# Mutating a nanobody against a ribonuclease P protein

The target is the ribonuclease P protein component from Actinomycetota.

Target sequence: MLTASNRLRSSAEFTATTRNGFRVAKTHLVAHFHLPSGASGPAKVGFTVSSAVGGSVVRHRVTRQLRAGCQGLVADLPAGSRLVVRALPAAAQASTSDLQDELRAVVCAVIAKSTAQ

Starting nanobody, numbered sequentially rather than by an antibody scheme: EVQLLESGGGEVQPGGSLRLSCAASGFTISSYTMSWYRQAPGKQREWVSVIFLRGFTYYAESVKGRFTISRDNAKNTLYLQMSSLRAEDTAVYYCVRQPGNNRTSPNPNEPYWGQGTLVTVKP

A model of the two together, with the target as the first chain:
């Protein structure tokens, strides 16, 4: 479970991250990563699981899977960073291991992007 | 004082193997995400591999199945085992300490680079 300090909460933060962020697309999810200038503190992660993914039970399951998958990865993200993970409709059919593998690939892409330069 | 000291580079024939080492001092290697990068002559630096805090590893597509990143926490050392080497693997290889959620660092989002070790794969 992600701690409160690692949760992206305001709609303004979600919007800013999605609009300004580096985009990584996978089969079951799309992620946006943004490191605001001068930002500090722990990395924050937010999730978007819309009705396109399925009904209430499916959406809660997918959200839980994504949160659990990010719990072991958030410390690998740069300080001050923001990550928004959006489930695609295919996430309804994904295994937990599929989602975990894609989240790890997203974090790897973020690290590589942040280190270049 | 933080230091990363790479070693193990050298000349090798195609198909050969080398093991690179990166001795870390001034910090605990298992507390940071660690990466290998390389820079071929006339090219930009490119990412090679990463080991996450919990020990999961990832590789650039060009090196998958041929390179293995690992760490030895007792020796505070990062490794890159390279096999089936090809001419295009010729580069200076850098050990990199990635930034994390560490608020006490003066530059928390700046990676720390080693000096590099040269690997030459003879044609």
């Amino acid at each position: 479970m992600l701690t409160a300090s690692n949760r992206l909460r305001s709609s303004a933060e979600f919007t800013a991250t999605t609009r300004n962020g580096f985009r990584v697309a996978k089969t079951h999810l799309v992620a946006h990563f943004h490191l605001p200038s001068g930002a500090s503190g722990p990395a924050k992660v937010g999730f978007t699981v819309s009705s396109a993914v399925g009904g209430s039970v499916v959406r809660h399951r997918v959200t839980r899977q994504l949160r659990a998958g990010c719990q072991g990865l958030v410390a690998d993200l740069p300080a001050g960073s923001r990550l928004v993970v959006r489930a695609l409709p295919a996430a309804a059919q994904a295994s937990t291991s599929d989602l975990q593998d894609e989240l790890r690939a997203v974090v790897c892409a973020v690290i590589a992007k942040s280190t270049a330069q | 004082e933080v230091q990363l000291l790479e070693s193990g580079g050298g000349e090798v024939q195609p198909g050969g193997s080398l093991r690179l080492s990166c001795a870390a001092s001034g910090f605990t290697i298992s507390s940071y995400t660690m990466s290998w990068y390389r820079q071929a002559p006339g090219k930009q630096r490119e990412w090679v591999s990463v080991i996450f805090l919990r020990g999961f590893t990832y590789y650039a597509e060009s090196v998958k199945g041929r390179f293995t990143i690992s760490r030895d926490n007792a020796k505070n050392t990062l490794y890159l085992q390279m096999s089936s080497l090809r001419a295009e693997d010729t580069a200076v290889y850098y050990c990199v300490r990635q930034p994390g959620n560490n608020r006490t660092s003066p530059n928390p989002n700046e990676p720390y680079w080693g000096q590099g070790t040269l690997v030459t794969v003879k044609p």

Every structure and binding outcome here is a computed prediction, and none has been measured.

1. The first mutant is N101S, in the nanobody's CDR3, where the asparagine hydrogen-bonds to the backbone of target A43. Predicted affinity increases, and this mutant becomes the parent, the design on which further mutations are made and judged. The serine rests against target P42 and A43 and hydrogen-bonds to the backbone of V74 and L77, while its main chain bonds with that of A75 and L77. A shorter polar side chain probably lets CDR3 settle closer to this exposed backbone.

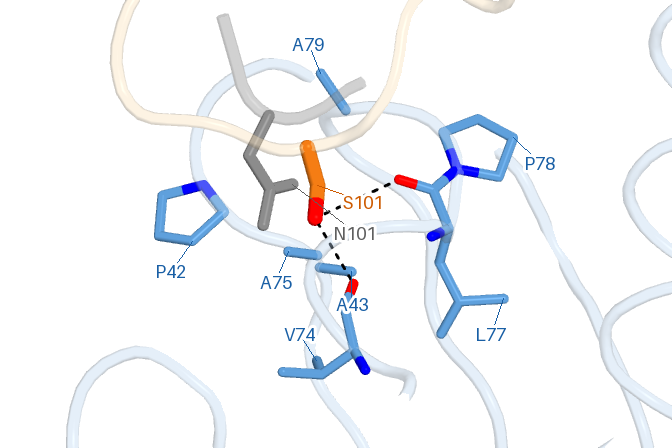
N101S beside target P42, A43, V74, A75 and L77, with the old side chain in gray, the new one in orange and target residues in blue. Only one of the repeated predictions is pictured each time, with dashes for its possible hydrogen bonds; the description keeps to bonds found in a majority of the models.

2. T33P+N109S changes a CDR1 threonine that hydrogen-bonds to target D76 and a CDR3 asparagine that lies against target L35. Predicted affinity is about the same, so the parent stays. The proline trades the hydrogen bond for packing against target D76 and I111, and the serine finds no lasting contact. The new packing may make up for what is lost.

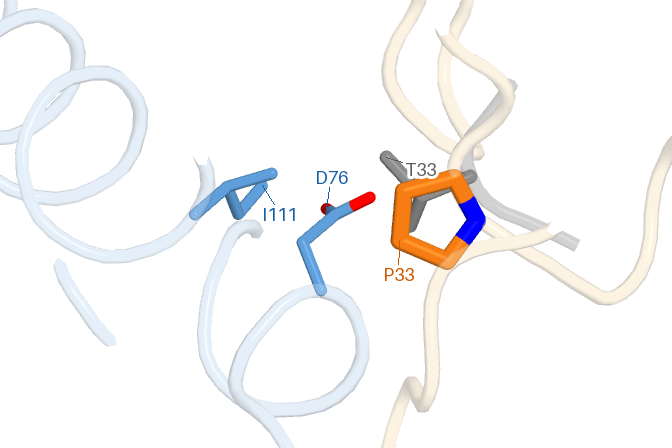
T33P with target D76 and I111.

3. R103P replaces a CDR3 arginine that has no regular partner on the target. The mutant is a comparable predicted binder and is not kept. The proline only grazes target A79, which suggests that neither charge nor backbone flexibility at this position matters much in this parent.

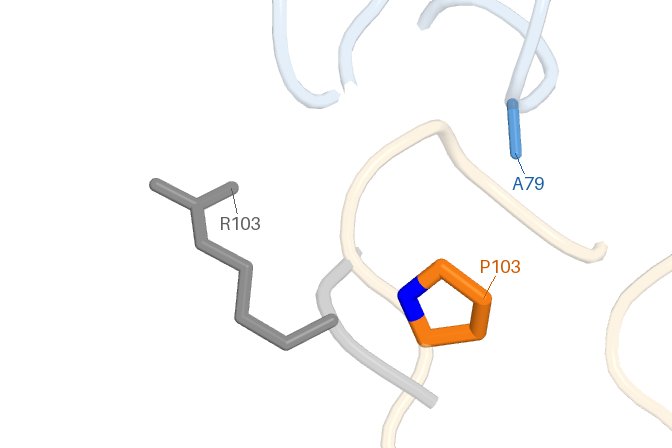
R103P near target A79, with the old binder laid onto the new pose.

4. In T33R+N102M, the mutations fall on the CDR1 threonine bonded to target D76 and a CDR3 asparagine that brushes target A75. Predicted affinity decreases sharply, and the pair is dropped. The complex cannot be modelled with confidence, so there are no new contacts to read. Arginine might seem a natural partner for aspartate, but it may be too long for a site that takes threonine or proline. The methionine could also be responsible.

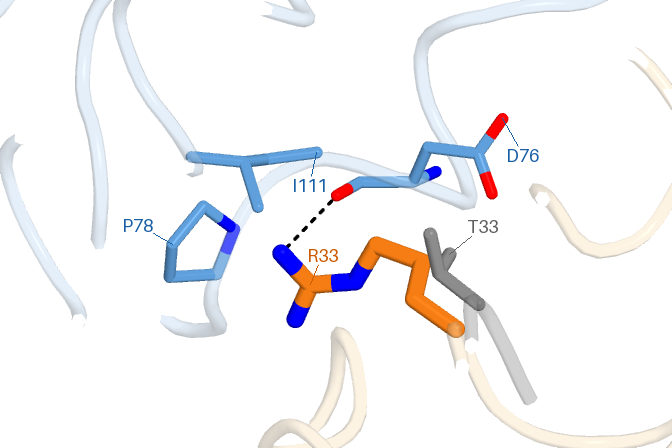
T33R with target D76, P78 and I111.

5. P108L alters a CDR3 proline in glancing contact with target A39 and A79. Predicted affinity hardly moves, and the parent stands. The leucine makes no steady contact, binder S101 loses a hydrogen bond to the backbone of target L77, and binder N109 leaves target L35. This stretch of the loop seems able to shift at little cost.

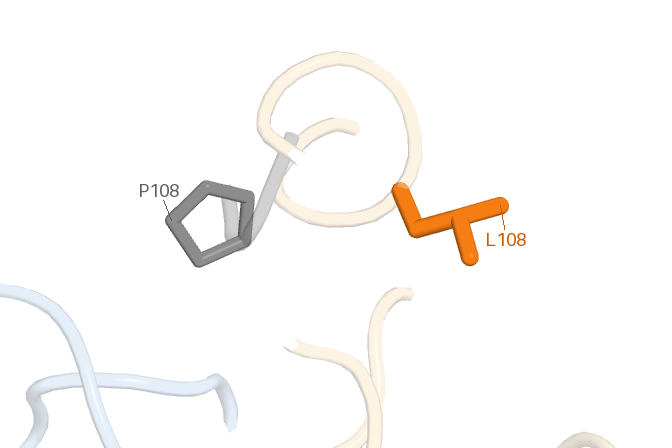
P108L, with the old binder laid onto the new pose and no target residue near enough to draw.

6. N109S now appears alone, shortening the CDR3 residue that leans on target L35. The result is neither a better nor a poorer predicted binder, and it is set aside. Once again the serine has no stable contact with the target, so the packing against L35 looks dispensable.

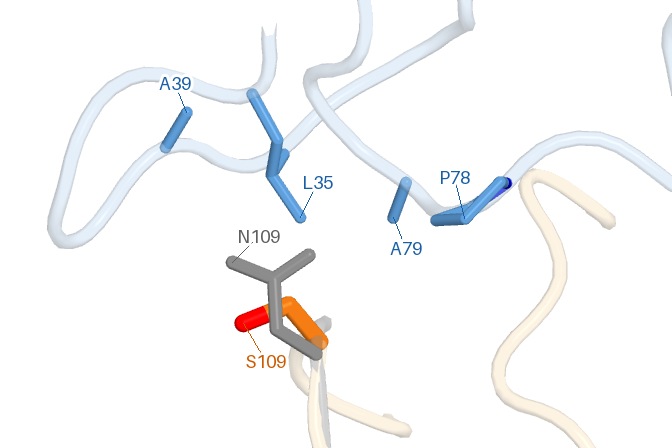
N109S with target L35, A39, P78 and A79.

7. L53Y moves to CDR2, where the leucine sits against target A75 and D76 and its backbone hydrogen-bonds to D76. This mutant is a poorer predicted binder, so the leucine stays. The tyrosine retains only the packing against D76. Next door, binder F52 loses target L73 and R104, while binder N109 shifts from target L35 to P78. The larger ring probably keeps CDR2 from seating closely on the target's helices.

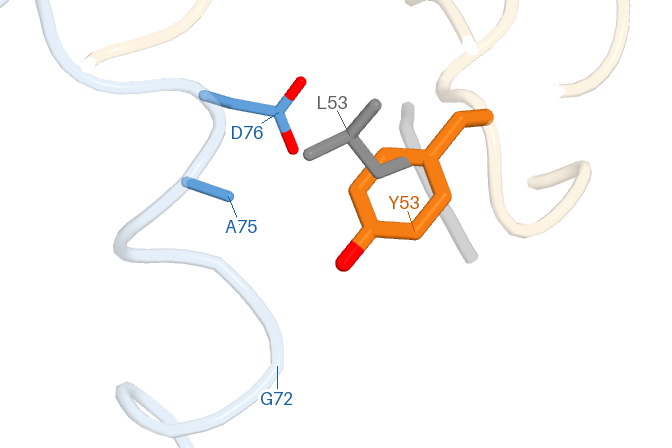
L53Y with target G72, A75 and D76.

8. Y58D+P108V replaces a CDR2 tyrosine lying on target A105 and C108, along with the CDR3 proline that skims target A39 and A79. With predicted affinity essentially level, neither mutation is adopted. The aspartate still reaches C108, the valine has no consistent partner, and binder N109 loses target L35. An aromatic ring at binder position 58 appears unnecessary.

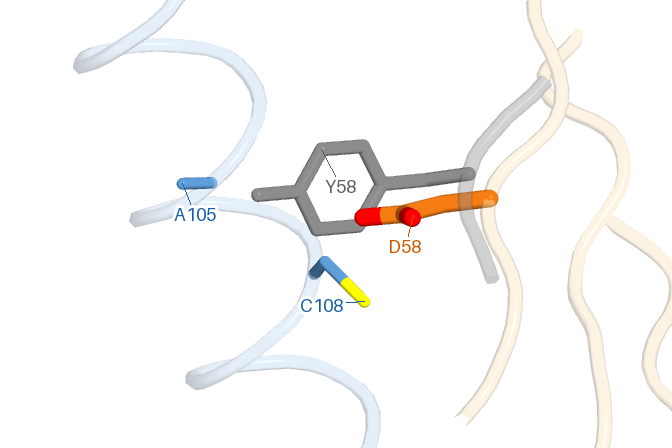
Y58D with target A105 and C108.

9. S101R+P108V pairs the same proline mutation with a change to the CDR3 serine, which touches target P42 and A43 and bonds to the backbone of V74, A75 and L77. Predicted affinity decreases, and the parent is retained. The arginine merely rests on target A75, without those hydrogen bonds, and the valine again makes no steady contact. Since P108V was tolerated in the previous pair, the likelier cause is an arginine too bulky for the serine's niche.

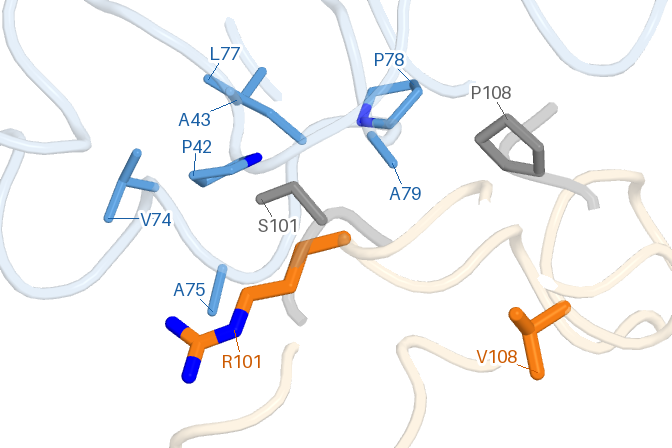
S101R+P108V with target P42, A43, V74, A75, L77, P78 and A79.

10. Y58S+P108K returns to the CDR2 tyrosine on target A105 and C108 and the CDR3 proline near target A39 and A79. The mutant is about as good a predicted binder as the parent, which stays in place. The serine only just reaches C108, and the lysine does not settle on the target. Both positions seem to tolerate quite different sizes and charges.

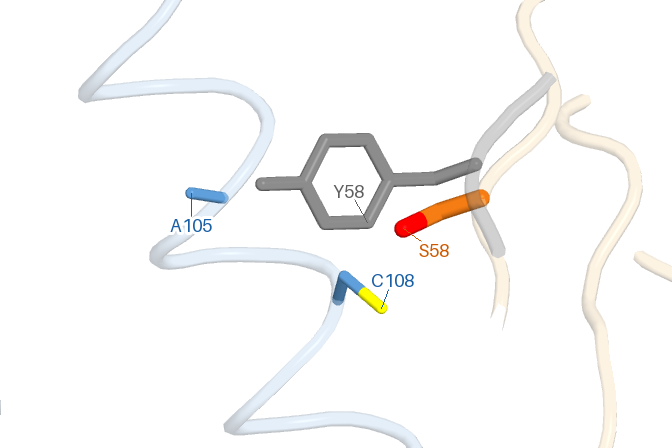
Y58S with target A105 and C108.

11. V50W changes a CDR2 valine that lightly touches target C108. It is a far poorer predicted binder and is discarded. The tryptophan lies against target C108, I111 and A112, so the contacts alone do not explain the result. One possibility is that there is too little room between the nanobody and this helix to hold so large a ring without strain.

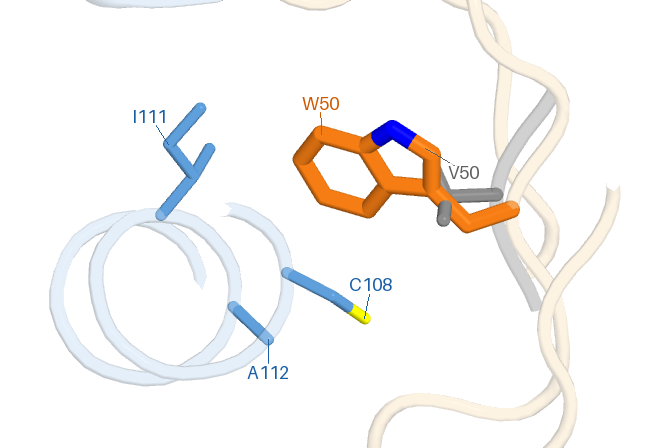
V50W with target C108, I111 and A112.

12. F52A acts on a CDR2 phenylalanine that spans the target's helices, touching L73 and D76 on one side and R104, V107, C108 and I111 on the other. Predicted affinity decreases, so the alanine is not carried forward. It makes only faint contact with D76, and binder S101 loses its hydrogen bond to the backbone of target V74. A methyl group likely leaves this largely hydrophobic patch underfilled.

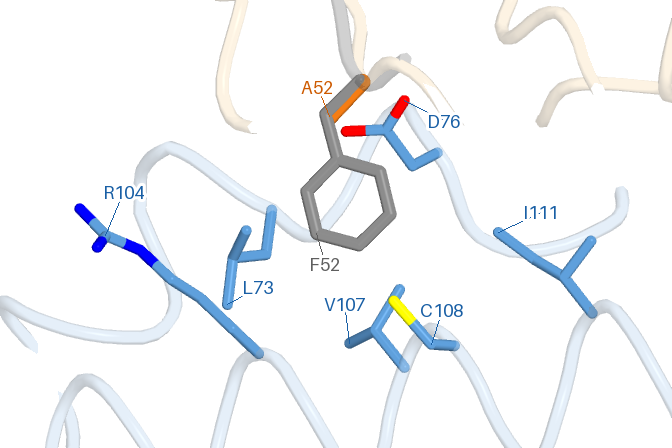
F52A with target L73, D76, R104, V107, C108 and I111.

13. F52L+Q98S changes that same phenylalanine and a CDR3 glutamine that contacts target I111 and T115, hydrogen-bonding to the latter. The pair gives a better predicted binder and becomes the parent. The leucine touches target D76 and C108, and the serine keeps a hydrogen bond to T115. Binder T33, V50 and P99 gain packing against target I111, C108 and P78, respectively, while binder W47, S101 and N109 lose it at C108, P42 and L35. Smaller side chains may let their neighbors move in, with leucine supplying hydrophobic bulk that alanine lacks, but neither mutation can be credited alone.

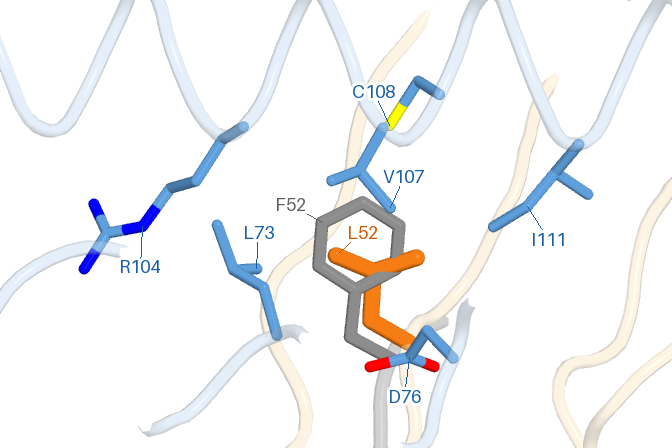
F52L with target L73, D76, R104, V107, C108 and I111.

14. S98E+P99R alters adjacent CDR3 residues: the new serine, bonded to target T115, and a proline resting on target P78, S114 and T115. Predicted affinity increases, and both mutations pass into the parent. The glutamate keeps the hydrogen bond and packs against target I111 and T115, much as glutamine did, while the arginine lies on target A79. Binder S101 picks up packing with target P42 and A43, although other contacts go, including binder T33 with target I111. Removing the proline may free the loop to fit more closely, or the glutamate's reach may help. Their contributions cannot be separated.

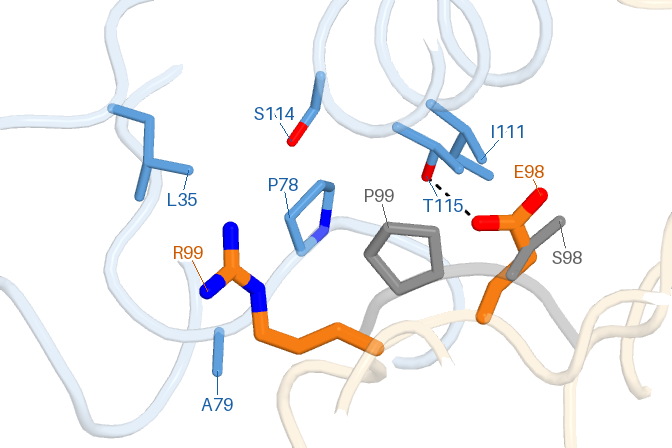
S98E+P99R with target L35, P78, A79, I111, S114 and T115.

15. L52R+P111H replaces the CDR2 leucine on target D76 and C108 and a CDR3 proline on target T115. A large decrease in predicted affinity leaves the parent as it is. No reliable binding arrangement emerges, so any explanation is tentative. Burying a long, charged side chain in the hydrophobic patch could be costly, and the histidine could also disturb the fit at T115.

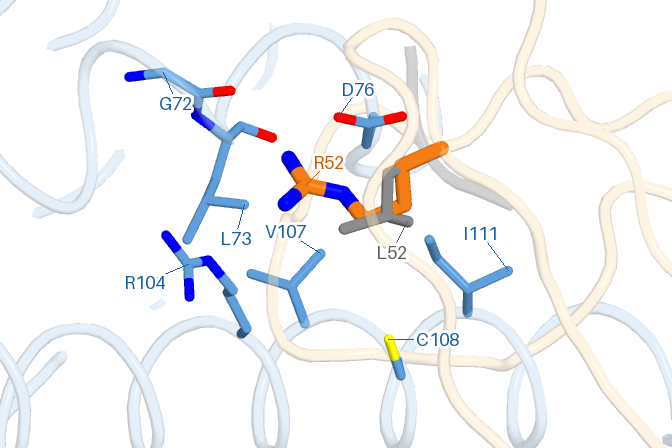
L52R laid onto the parent's pose, with target G72, L73, D76, R104, V107, C108 and I111.

16. F56Y adds a hydroxyl to the CDR2 ring that lies against target R104. There is no appreciable change in predicted affinity, and the phenylalanine stays. The tyrosine preserves the packing and adds a hydrogen bond to R104. That bond may do little more than replace those both groups would make with water.

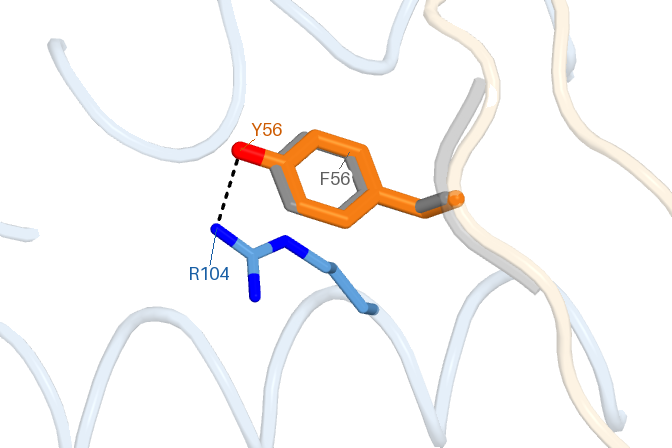
F56Y with target R104.

17. Y58D is tried by itself, replacing the CDR2 tyrosine that contacts target A105 and C108. This mutant is a better predicted binder and takes over as the parent. The aspartate touches only C108, but CDR3 rearranges. Binder R99 gains packing with target P78, and binder G100 forms a main-chain hydrogen bond with target A79. Binder S101 packs against target A75 in place of P42 and A43, and loses its bond to V74. A negative charge near target R104 could help, though no salt bridge is seen. Because Y58D+P108V made no difference in an earlier parent, the benefit probably depends on the surrounding sequence.

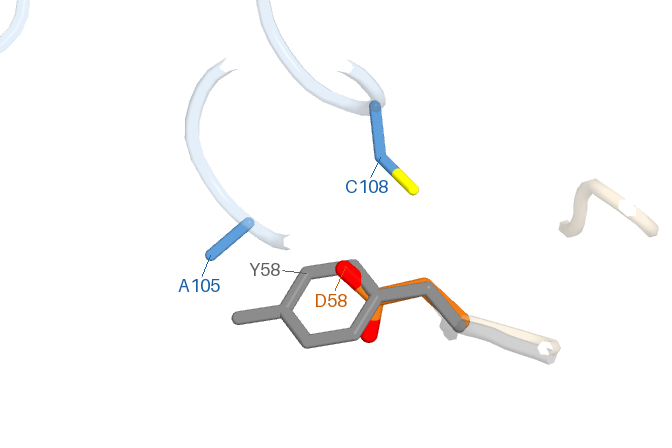
Y58D with target A105 and C108.

That last mutant is the best design overall. It carries F52L+Y58D+Q98E+P99R+N101S relative to the start, is a far better predicted binder, and has a confidently modelled interface.

Final sequence: EVQLLESGGGEVQPGGSLRLSCAASGFTISSYTMSWYRQAPGKQREWVSVILLRGFTDYAESVKGRFTISRDNAKNTLYLQMSSLRAEDTAVYYCVRERGSNRTSPNPNEPYWGQGTLVTVKP

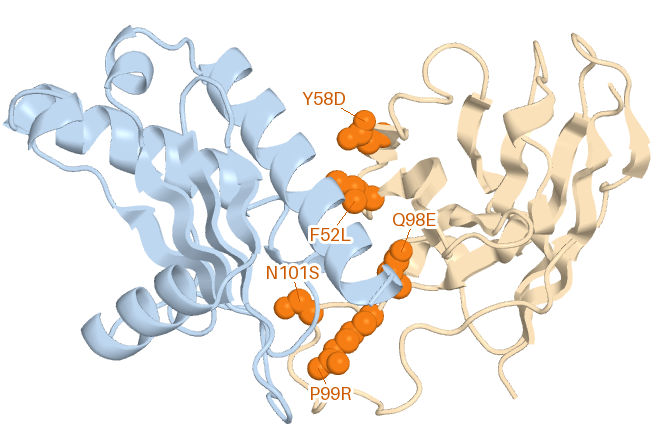
The whole final complex, with the target in pale blue, the binder in pale orange and side chains that differ from the start as orange spheres.

The predictions favor a binder that covers the target's helices with moderately sized side chains. In CDR2, that means valine at 50 against target C108, a hydrophobic residue such as leucine at 52 against D76 and C108, and leucine at 53 against A75 and D76. Binder T33 hydrogen-bonds to target D76, although proline is tolerated there. Either phenylalanine or tyrosine at binder position 56 covers target R104, while 58 needs no ring and favors aspartate in the final setting. Binder Y37, E98, P111 and W113 gather around target T115, with a polar side chain at 98 supplying a hydrogen bond.

Along the target's exposed backbone at A43, A75, L77 and A79, the predictions favor a close-fitting CDR3. Serine at binder position 101 is the clearest example, supported by G100 and by R99, which arrived together with E98. Binder positions 103, 108 and 109 were indifferent to the substitutions tried.

The predictions disfavor large aromatic residues at binder positions 50 and 53, and a side chain as small as alanine at 52. Arginine at 33, 52 or 101 also deserves caution, though each was tried only alongside another mutation. On this surface, a close fit appears to do more for predicted affinity than added bulk or extra contacts.